The target is a DUF4183 domain-containing protein from Flavobacteriaceae.

Target sequence: MDYADGDKDDTNELSDLSLDGSNVLTLSNPATGGNSVDLSGLLGTDSQDLSLSGDELSLTGDPTATPIDLSGYLDNTDNQDASEVDSDTPVDVDGDGNTEATVEDVIQDIAPIISKAARIFYPPSIAIDASSNGTGRTLNLYSQYVAQYGSPAVASAGAPAAIPTYGPTELYYYITYADPTVFDNMVIDANGVLTYDIIGQPADYNALINVVFVVK

Starting nanobody, numbered sequentially along the chain: DVQLVESGGGLVQPGGSLRLSCAASGRTISDDVMGWFRQAPGKAREFVVAILYDRVLNDAVSLEGRFTISRDNAKNTVYLQINSLRPEDTAVYYCASFSVDSPGFVDYEEDYEYWGQGTLVTVSS

Here is the predicted structure of the unmutated complex.
Amino acid sequence: MDYADGDKDDTNELSDLSLDGSNVLTLSNPATGGNSVDLSGLLGTDSQDLSLSGDELSLTGDPTATPIDLSGYLDNTDNQDASEVDSDTPVDVDGDGNTEATVEDVIQDIAPIISKAARIFYPPSIAIDASSNGTGRTLNLYSQYVAQYGSPAVASAGAPAAIPTYGPTELYYYITYADPTVFDNMVIDANGVLTYDIIGQPADYNALINVVFVVK
Amino acid sequence: DVQLVESGGGLVQPGGSLRLSCAASGRTISDDVMGWFRQAPGKAREFVVAILYDRVLNDAVSLEGRFTISRDNAKNTVYLQINSLRPEDTAVYYCASFSVDSPGFVDYEEDYEYWGQGTLVTVSS
């Protein structure tokens, strides 16, 4: 006859050791059986003491005593590192087919992804007039970004009048693509000023450039 | 009022050198494109060279690198060093500028916002 009456204790409490003034070592939450050991019999005329060095409990003054290795009983819960804490539901954060086992593994995988996502953005649309050949044309990518963010065409109710912006030296500026049959000698300075030549005309006199900003 | 004032023109022998200056007032030019143009008698004004910050943006290929632009932001001044002068270099030389905030080609005179009155360089035959 199988009794499914679970005398289940869903709480697993940790036991602590304490030593009282009468030399009685007590477990605070013992399993079945005794919860204390009387150590008074170890007090002798040869001045033996218990000593804990590293994870070994030893008896001083007795060279024949074998130290007791307590390494299996130590609880480091107040000194845990993120690498020691398991992920409750491991996930494959970086898509490599392996789940991340620890909190540190998750942090190491997430941090670069979030950093890139938070720092990389497309600036506002910029029209490039390629209807004429010429050299050394300037275009202040930063100033156009600030102008559009400072005067949005539409905003939801209660939104501030302007979108926050970064300063000109708080950003890296990139052209990720420009048609080489149209553009030449492209340079961007540290303030977001692009200089370029127009060396050919696209069919519709507009040329695509792909611009990306990265927060430093 | 913004003013660009050229100086340093004069009469020189062929193969000689001159240094032109363009002093700006009423505006700090450290963030401007600074350009030099010239106009020979009876000719259209033509582009010579331009600079933004410490970078030469363009120079006229026909001048064969004989013209060097530089700037001194502490003096709010831009210079044109003209070397190996030829009689065909005889012209009125103009300094001009436009803001980096305005899109413009450095070799299009219509894209420049401010102009000096010019300084005459004469290369004797």
């Amino acid at each position: 006859m199988d009794y499914a009456d679970g005398d289940k204790d869903d709480t697993n409490e940790l036991s602590d050791l304490s030593l009282d003034g009468s030399n009685v070592l007590t477990l605070s939450n013992p399993a079945t059986g005794g919860n204390s050991v009387d150590l008074s019999g170890l007090l002798g005329t040869d001045s033996q003491d218990l000593s804990l060095s590293g994870d070994e409990l030893s008896l001083t003054g007795d060279p024949t005593a074998t130290p007791i290795d307590l390494s299996g009983y130590l609880d480091n819960t107040d000194n845990q590192d993120a690498s020691e804490v398991d992920s409750d539901t491991p996930v494959d954060v970086d898509g490599d087919g392996n789940t991340e086992a620890t909190v540190e593994d998750v942090i190491q995988d997430i941090a670069p992804i979030i950093s890139k996502a938070a720092r990389i953005f497309y600036p506002p649309s910029i029209a490039i007039d390629a209807s004429s050949n010429g050299t050394g044309r300037t275009l202040n990518l930063y100033s156009q970004y600030v102008a559009q963010y400072g005067s949005p065409a539409v905003a939801s109710a209660g939104a501030p009048a302007a979108i926050p912006t970064y300063g000109p030296t708080e950003l890296y500026y990139y052209i990720t693509y420009a048609d080489p049959t149209v553009f030449d000698n492209m340079v961007i300075d540290a303030n977001g000023v692009l200089t370029y030549d127009i060396i050919g005309q696209p069919a519709d006199y507009n040329a695509l450039i792909n611009v990306v900003f990265v927060v430093k | 009022d913004v003013q660009l004032v050229e100086s340093g023109g004069g009469l020189v022998q062929p193969g000689g050198s001159l240094r032109l200056s363009c002093a700006a007032s009423g505006r700090t030019i450290s963030d401007d494109v600074m350009g030099w143009f010239r106009q020979a008698p009876g000719k259209a004004r033509e582009f010579v060279v331009a600079i933004l910050y410490d970078r030469v943006l363009n120079d006229a290929v026909s001048l064969e690198g004989r013209f060097t632009i530089s700037r001194d932001n502490a003096k709010n001044t831009v210079y044109l060093q003209i070397n190996s002068l030829r009689p065909e270099d005889t012209a009125v030389y103009y300094c001009a500028s436009f803001s980096v905030d305005s899109p413009g080609f450095v070799d299009y005179e219509e894209d420049y916002e401010y102009w000096g009155q010019g300084t005459l360089v004469t290369v004797s035959s």

Every structure here is a computer model, and every binding outcome is a prediction, not a measurement.

## Position 58

Q: The starting nanobody has no reliable pose, so its CDR2 residue Asn58 has no established contacts. What does Asn58→Leu do to the predicted strength of the complex?

A: It weakens it. The mutant cannot be placed reliably either, so contacts offer no explanation. The starting design remains the running best.

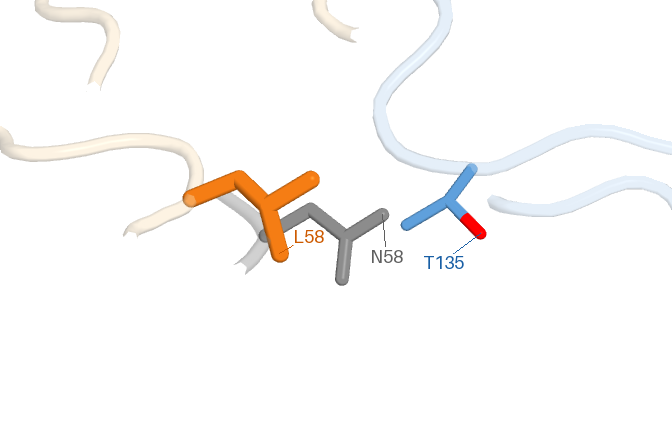
Asn58→Leu near target Thr135, with the old side chain gray, the new one orange and the target blue. Only one of the repeated predictions is pictured each time, with dashes for its possible hydrogen bonds; only those that persist from model to model count as bonds in the text.

## Position 57

Q: Neighboring Leu57 also has no established partners. Would Leu57→Tyr be a step backward in predicted binding?

A: Yes, it worsens. The pose stays uncertain, leaving the cause unclear, and the change is dropped.

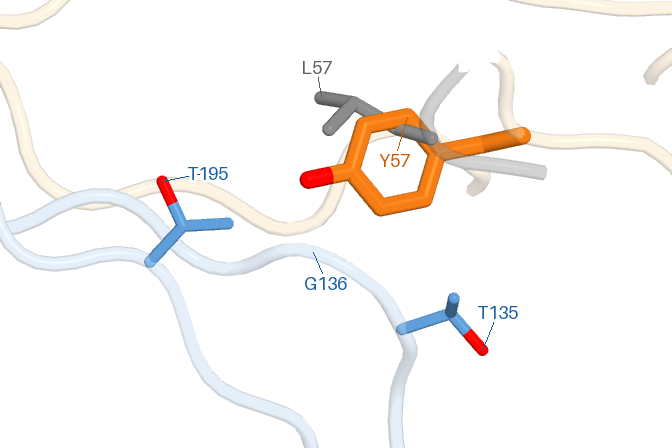
Leu57→Tyr with target Thr135, Gly136 and Thr195, the old binder laid onto the new pose.

## Position 105

Q: In CDR3, Phe105 likewise has no contacts we can trust. Is the Phe105→Tyr mutant predicted to bind more strongly than the running best, or more weakly?

A: More weakly. Tyrosine adds only a hydroxyl, but without a dependable pose we cannot say why that hurts. Phe105 stays.

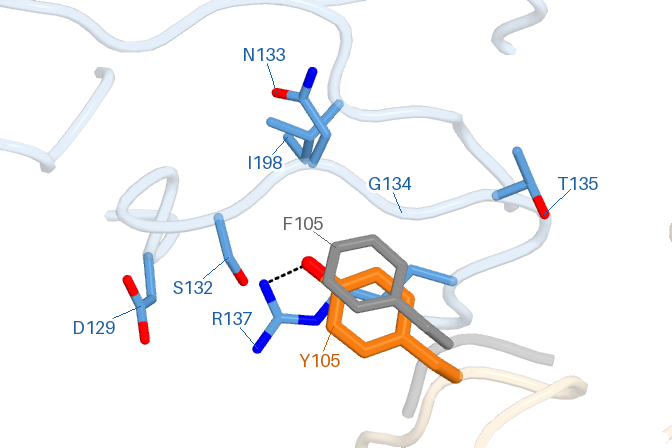
Phe105→Tyr among target residues including Asn133, Thr135, Arg137 and Ile198.

## Position 107

Q: Asp107, also in CDR3, has no defined partner yet. What is the expected affinity change for Asp107→Asn?

A: An increase, and a credible pose appears. Asn107 rests against target Thr135 and hydrogen-bonds to its backbone. The amide may help settle the loop along this strand, though that contact alone does not explain the preference over aspartate. This mutant becomes the running best.

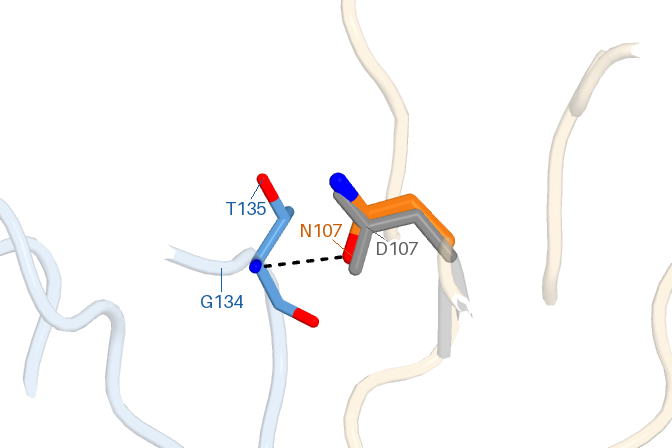
Asp107→Asn beside target Gly134 and Thr135.

## Position 100

Q: CDR3's Val100 hydrogen-bonds through its backbone to target Thr138 and packs against Thr138 and Val193. What does Val100→Pro do to the modeled strength of the complex?

A: Nothing notable. Proline keeps both interactions with Thr138 but loses Val193. Gains elsewhere may compensate, including a salt bridge from binder Arg55 to target Asp189. The running best keeps valine.

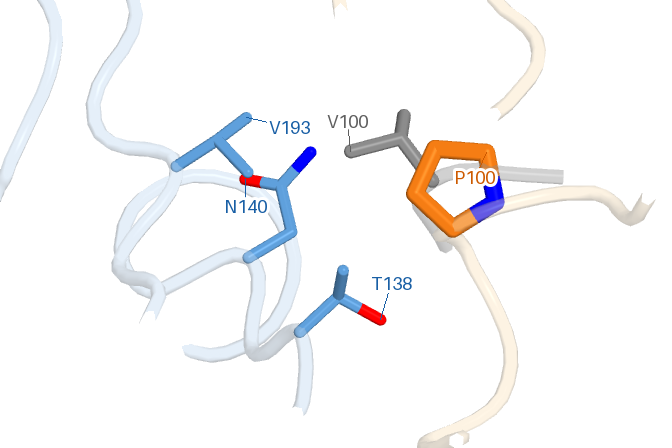
Val100→Pro with target Thr138, Asn140 and Val193.

## Positions 55 and 106

Q: CDR2's Arg55 lies against target Val187 and hydrogen-bonds to Thr195. CDR3's Val106 pairs backbone to backbone with target Thr135 and touches Thr135 and Gly136. Would Arg55→Met plus Val106→Leu set predicted binding back?

A: Yes, badly, and the pose becomes unreliable. Methionine cannot supply arginine's hydrogen bonding, and leucine may fit poorly against the strand. Either could be responsible, and neither is kept.

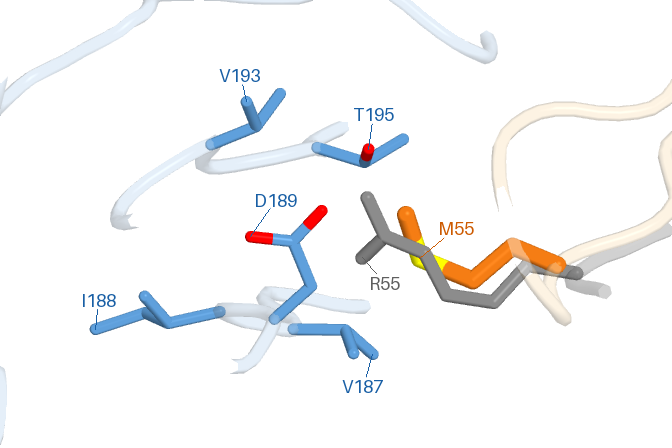
Arg55→Met with target residues including Val187, Asp189 and Thr195.

## Position 57 with Asn107 in place

Q: In the running best, Leu57 just grazes target Gly136 and Thr195. Does Leu57→Tyr now give a stronger or a weaker predicted binder?

A: A weaker one, with no trustworthy pose. The ring might be too large, or its hydroxyl poorly accommodated. Leucine stays.

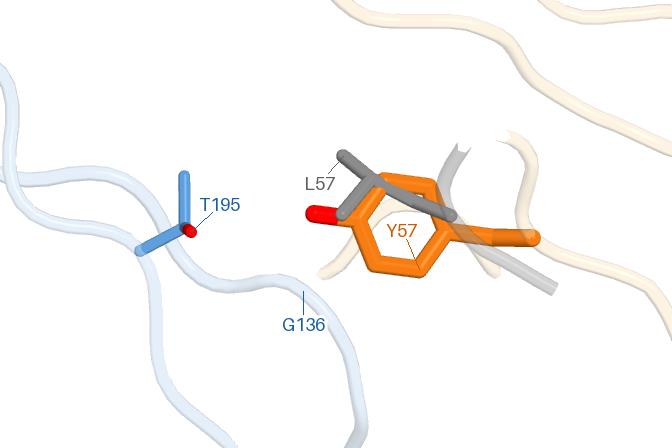
Leu57→Tyr beside target Gly136 and Thr195.

## Positions 57 and 101

Q: Leu57 still only brushes the target, while CDR3's Asp101 hydrogen-bonds to target Asn140 and Ser143. What affinity change is expected from Leu57→Phe with Asp101→Glu?

A: A large increase, making this the running best. Phe57 lies across target Thr135, Gly136 and Thr195, and the longer Glu101 keeps both of aspartate's partners. Binder Arg55 gains a salt bridge to target Asp189 and a hydrogen bond to the Val193 backbone, and binder Phe98 meets target Thr138.

Glycine has no side chain, so Gly136 plausibly leaves room for a flat ring, which would make the hydroxyl tyrosine's likelier problem. Still, the two changes arrive together, and neither can take sole credit.

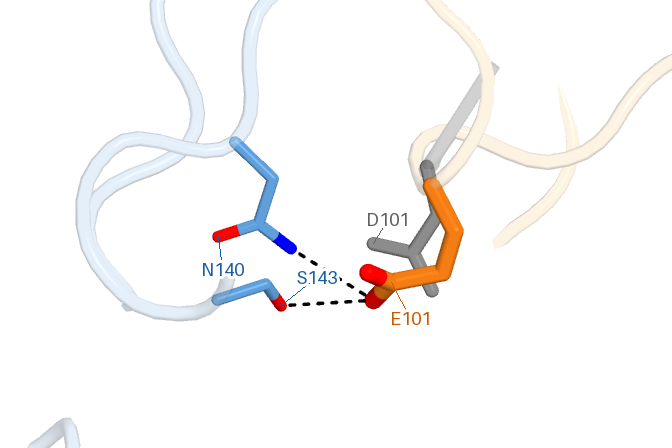
Asp101→Glu with target Asn140 and Ser143.

## Position 106

Q: Val106 retains its backbone pairing with target Thr135 and its packing on Thr135 and Gly136. What does Val106→Tyr do to the complex's predicted strength?

A: It weakens it sharply, and the model no longer settles on a pose. A bulky ring probably crowds the spot where the two backbones meet, consistent with the earlier Leu106 mutant. Valine stays.

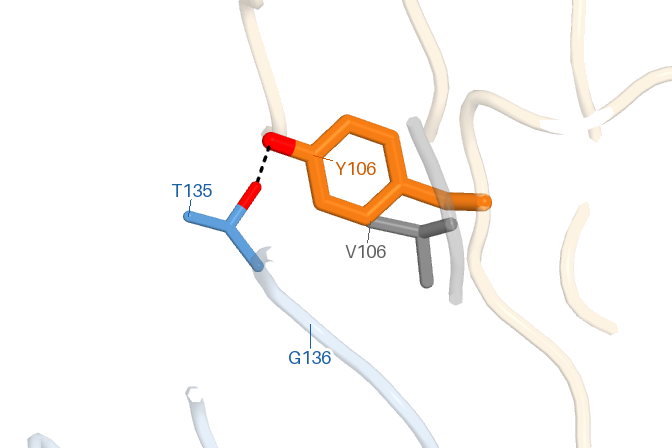
Val106→Tyr against target Thr135 and Gly136.

## Positions 57 and 98

Q: Phe57 covers target Thr135, Gly136 and Thr195, and CDR3's Phe98 touches target Thr138. Would Phe57→Gln with Phe98→Thr be a step backward?

A: Yes, predicted binding falls steeply and the pose is uncertain. Trading two rings for smaller polar groups probably sacrifices packing, though their separate costs are unknown. Both phenylalanines remain.

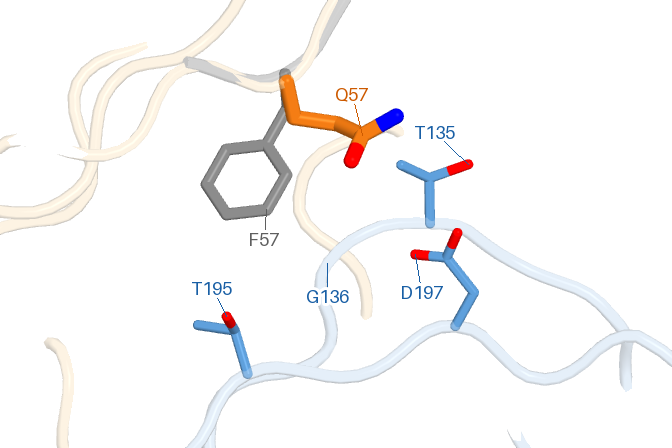
Phe57→Gln with target Thr135, Gly136, Thr195 and Asp197, the mutant laid onto the earlier design's pose.

## Position 103

Q: CDR3's Pro103 makes only glancing contact with target Thr138. Is Pro103→Glu predicted to be a stronger binder than the running best, or a weaker one?

A: A stronger one, and it is carried forward. Glu103 packs along target Thr138 and Leu139 and hydrogen-bonds to Gln144. Its length likely lets it do both jobs. Other contacts with target Thr138 shift, with binder Phe98 and Ser102 letting go while Val100 engages.

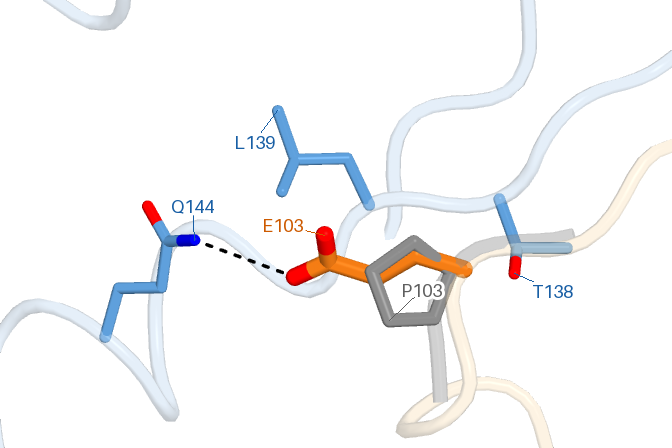
Pro103→Glu with target Thr138, Leu139 and Gln144.

## Positions 53 and 100

Q: CDR2's Tyr53 leans on target Val193. Val100 packs against target Val193 and Thr138, with a backbone hydrogen bond to the latter. What is the expected affinity change for Tyr53→Leu with Val100→Leu?

A: A decrease, so both are dropped. Leu53 still reaches Val193, but Leu100 keeps only the backbone bond. Binder Leu52 gains packing, while Arg55 loses its hydrogen bond to target Thr195 and Glu101 loses target Asn140. Those losses may outweigh the gain, but we cannot assign them to one change.

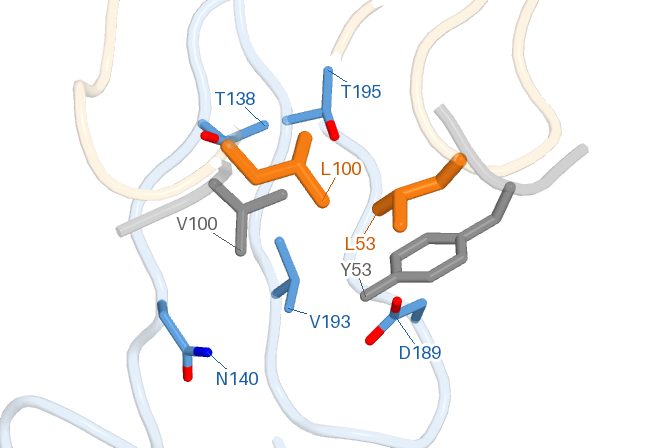
Tyr53→Leu and Val100→Leu with target residues including Thr138, Asn140, Val193 and Thr195.

## Positions 107 and 108

Q: Asn107 touches target Thr135 and hydrogen-bonds to its backbone, while CDR3's Tyr108 bonds to the backbone of target Asn133. What do Asn107→Asp and Tyr108→Arg do to predicted binding?

A: Very little. Both backbone partners are retained. Asp107 adds contact with target Gly134 and another hydrogen bond to Thr135, and Arg108 reaches target Ser132. Extra polar contacts may merely replace bonds to water. Aspartate is evidently tolerated in this setting, but the running best stands.

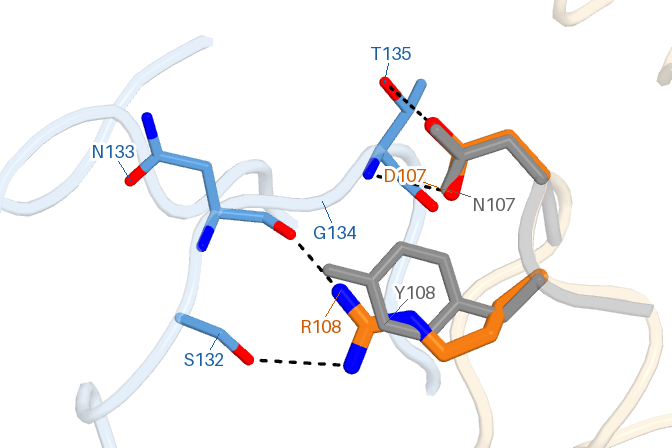
Asn107→Asp and Tyr108→Arg along target Ser132, Asn133, Gly134 and Thr135.

## Position 103 again

Q: Glu103 lies along target Thr138 and Leu139 and bonds to Gln144. Would Glu103→Ser be a step backward in the model?

A: Yes, predicted binding worsens. Ser103 hydrogen-bonds to Thr138 but loses the packing and the link to Gln144. Like proline, it is probably too short. Glutamate stays.

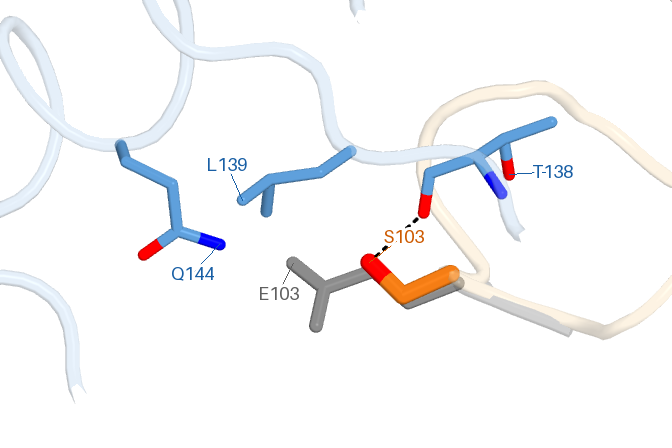
Glu103→Ser with target Thr138, Leu139 and Gln144.

## What this target wants

The best design overall carries Leu57→Phe, Asp101→Glu, Pro103→Glu and Asp107→Asn. It has a confidently modeled interface and is predicted to bind far better than the start.

Final sequence: DVQLVESGGGLVQPGGSLRLSCAASGRTISDDVMGWFRQAPGKAREFVVAILYDRVFNDAVSLEGRFTISRDNAKNTVYLQINSLRPEDTAVYYCASFSVESEGFVNYEEDYEYWGQGTLVTVSS

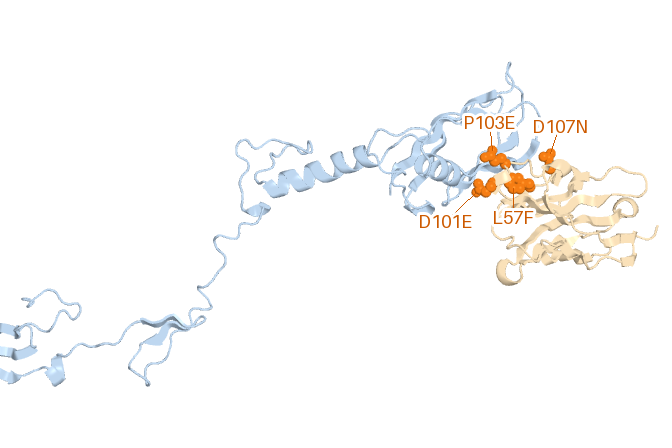
The final complex, with the target pale blue, the binder pale orange and changed side chains as orange spheres.

The predictions favor a CDR3 that follows the target's Gly134–Asn140 strand, with backbone hydrogen bonds from binder Val100, Gly104 and Val106. Compact side chains suit 100 and 106, and Phe105 packs between that strand and target Ile198. Glutamates at binder 101 and 103 reach the target's Asn140, Ser143 and Gln144, with length apparently important at 103. Binder 107 and 108 supply hydrogen bonds to the target backbone and tolerate some variation.

In CDR2, the models favor a nonpolar ring at 57 over target Gly136, Tyr53 against target Val193, and Arg55 bridging to target Asp189. They disfavor extra bulk at 106, tyrosine at 57 or 105, and short side chains at 103. Replacing Arg55 or removing the rings at 57 and 98 also looks risky, though that evidence comes only from paired changes.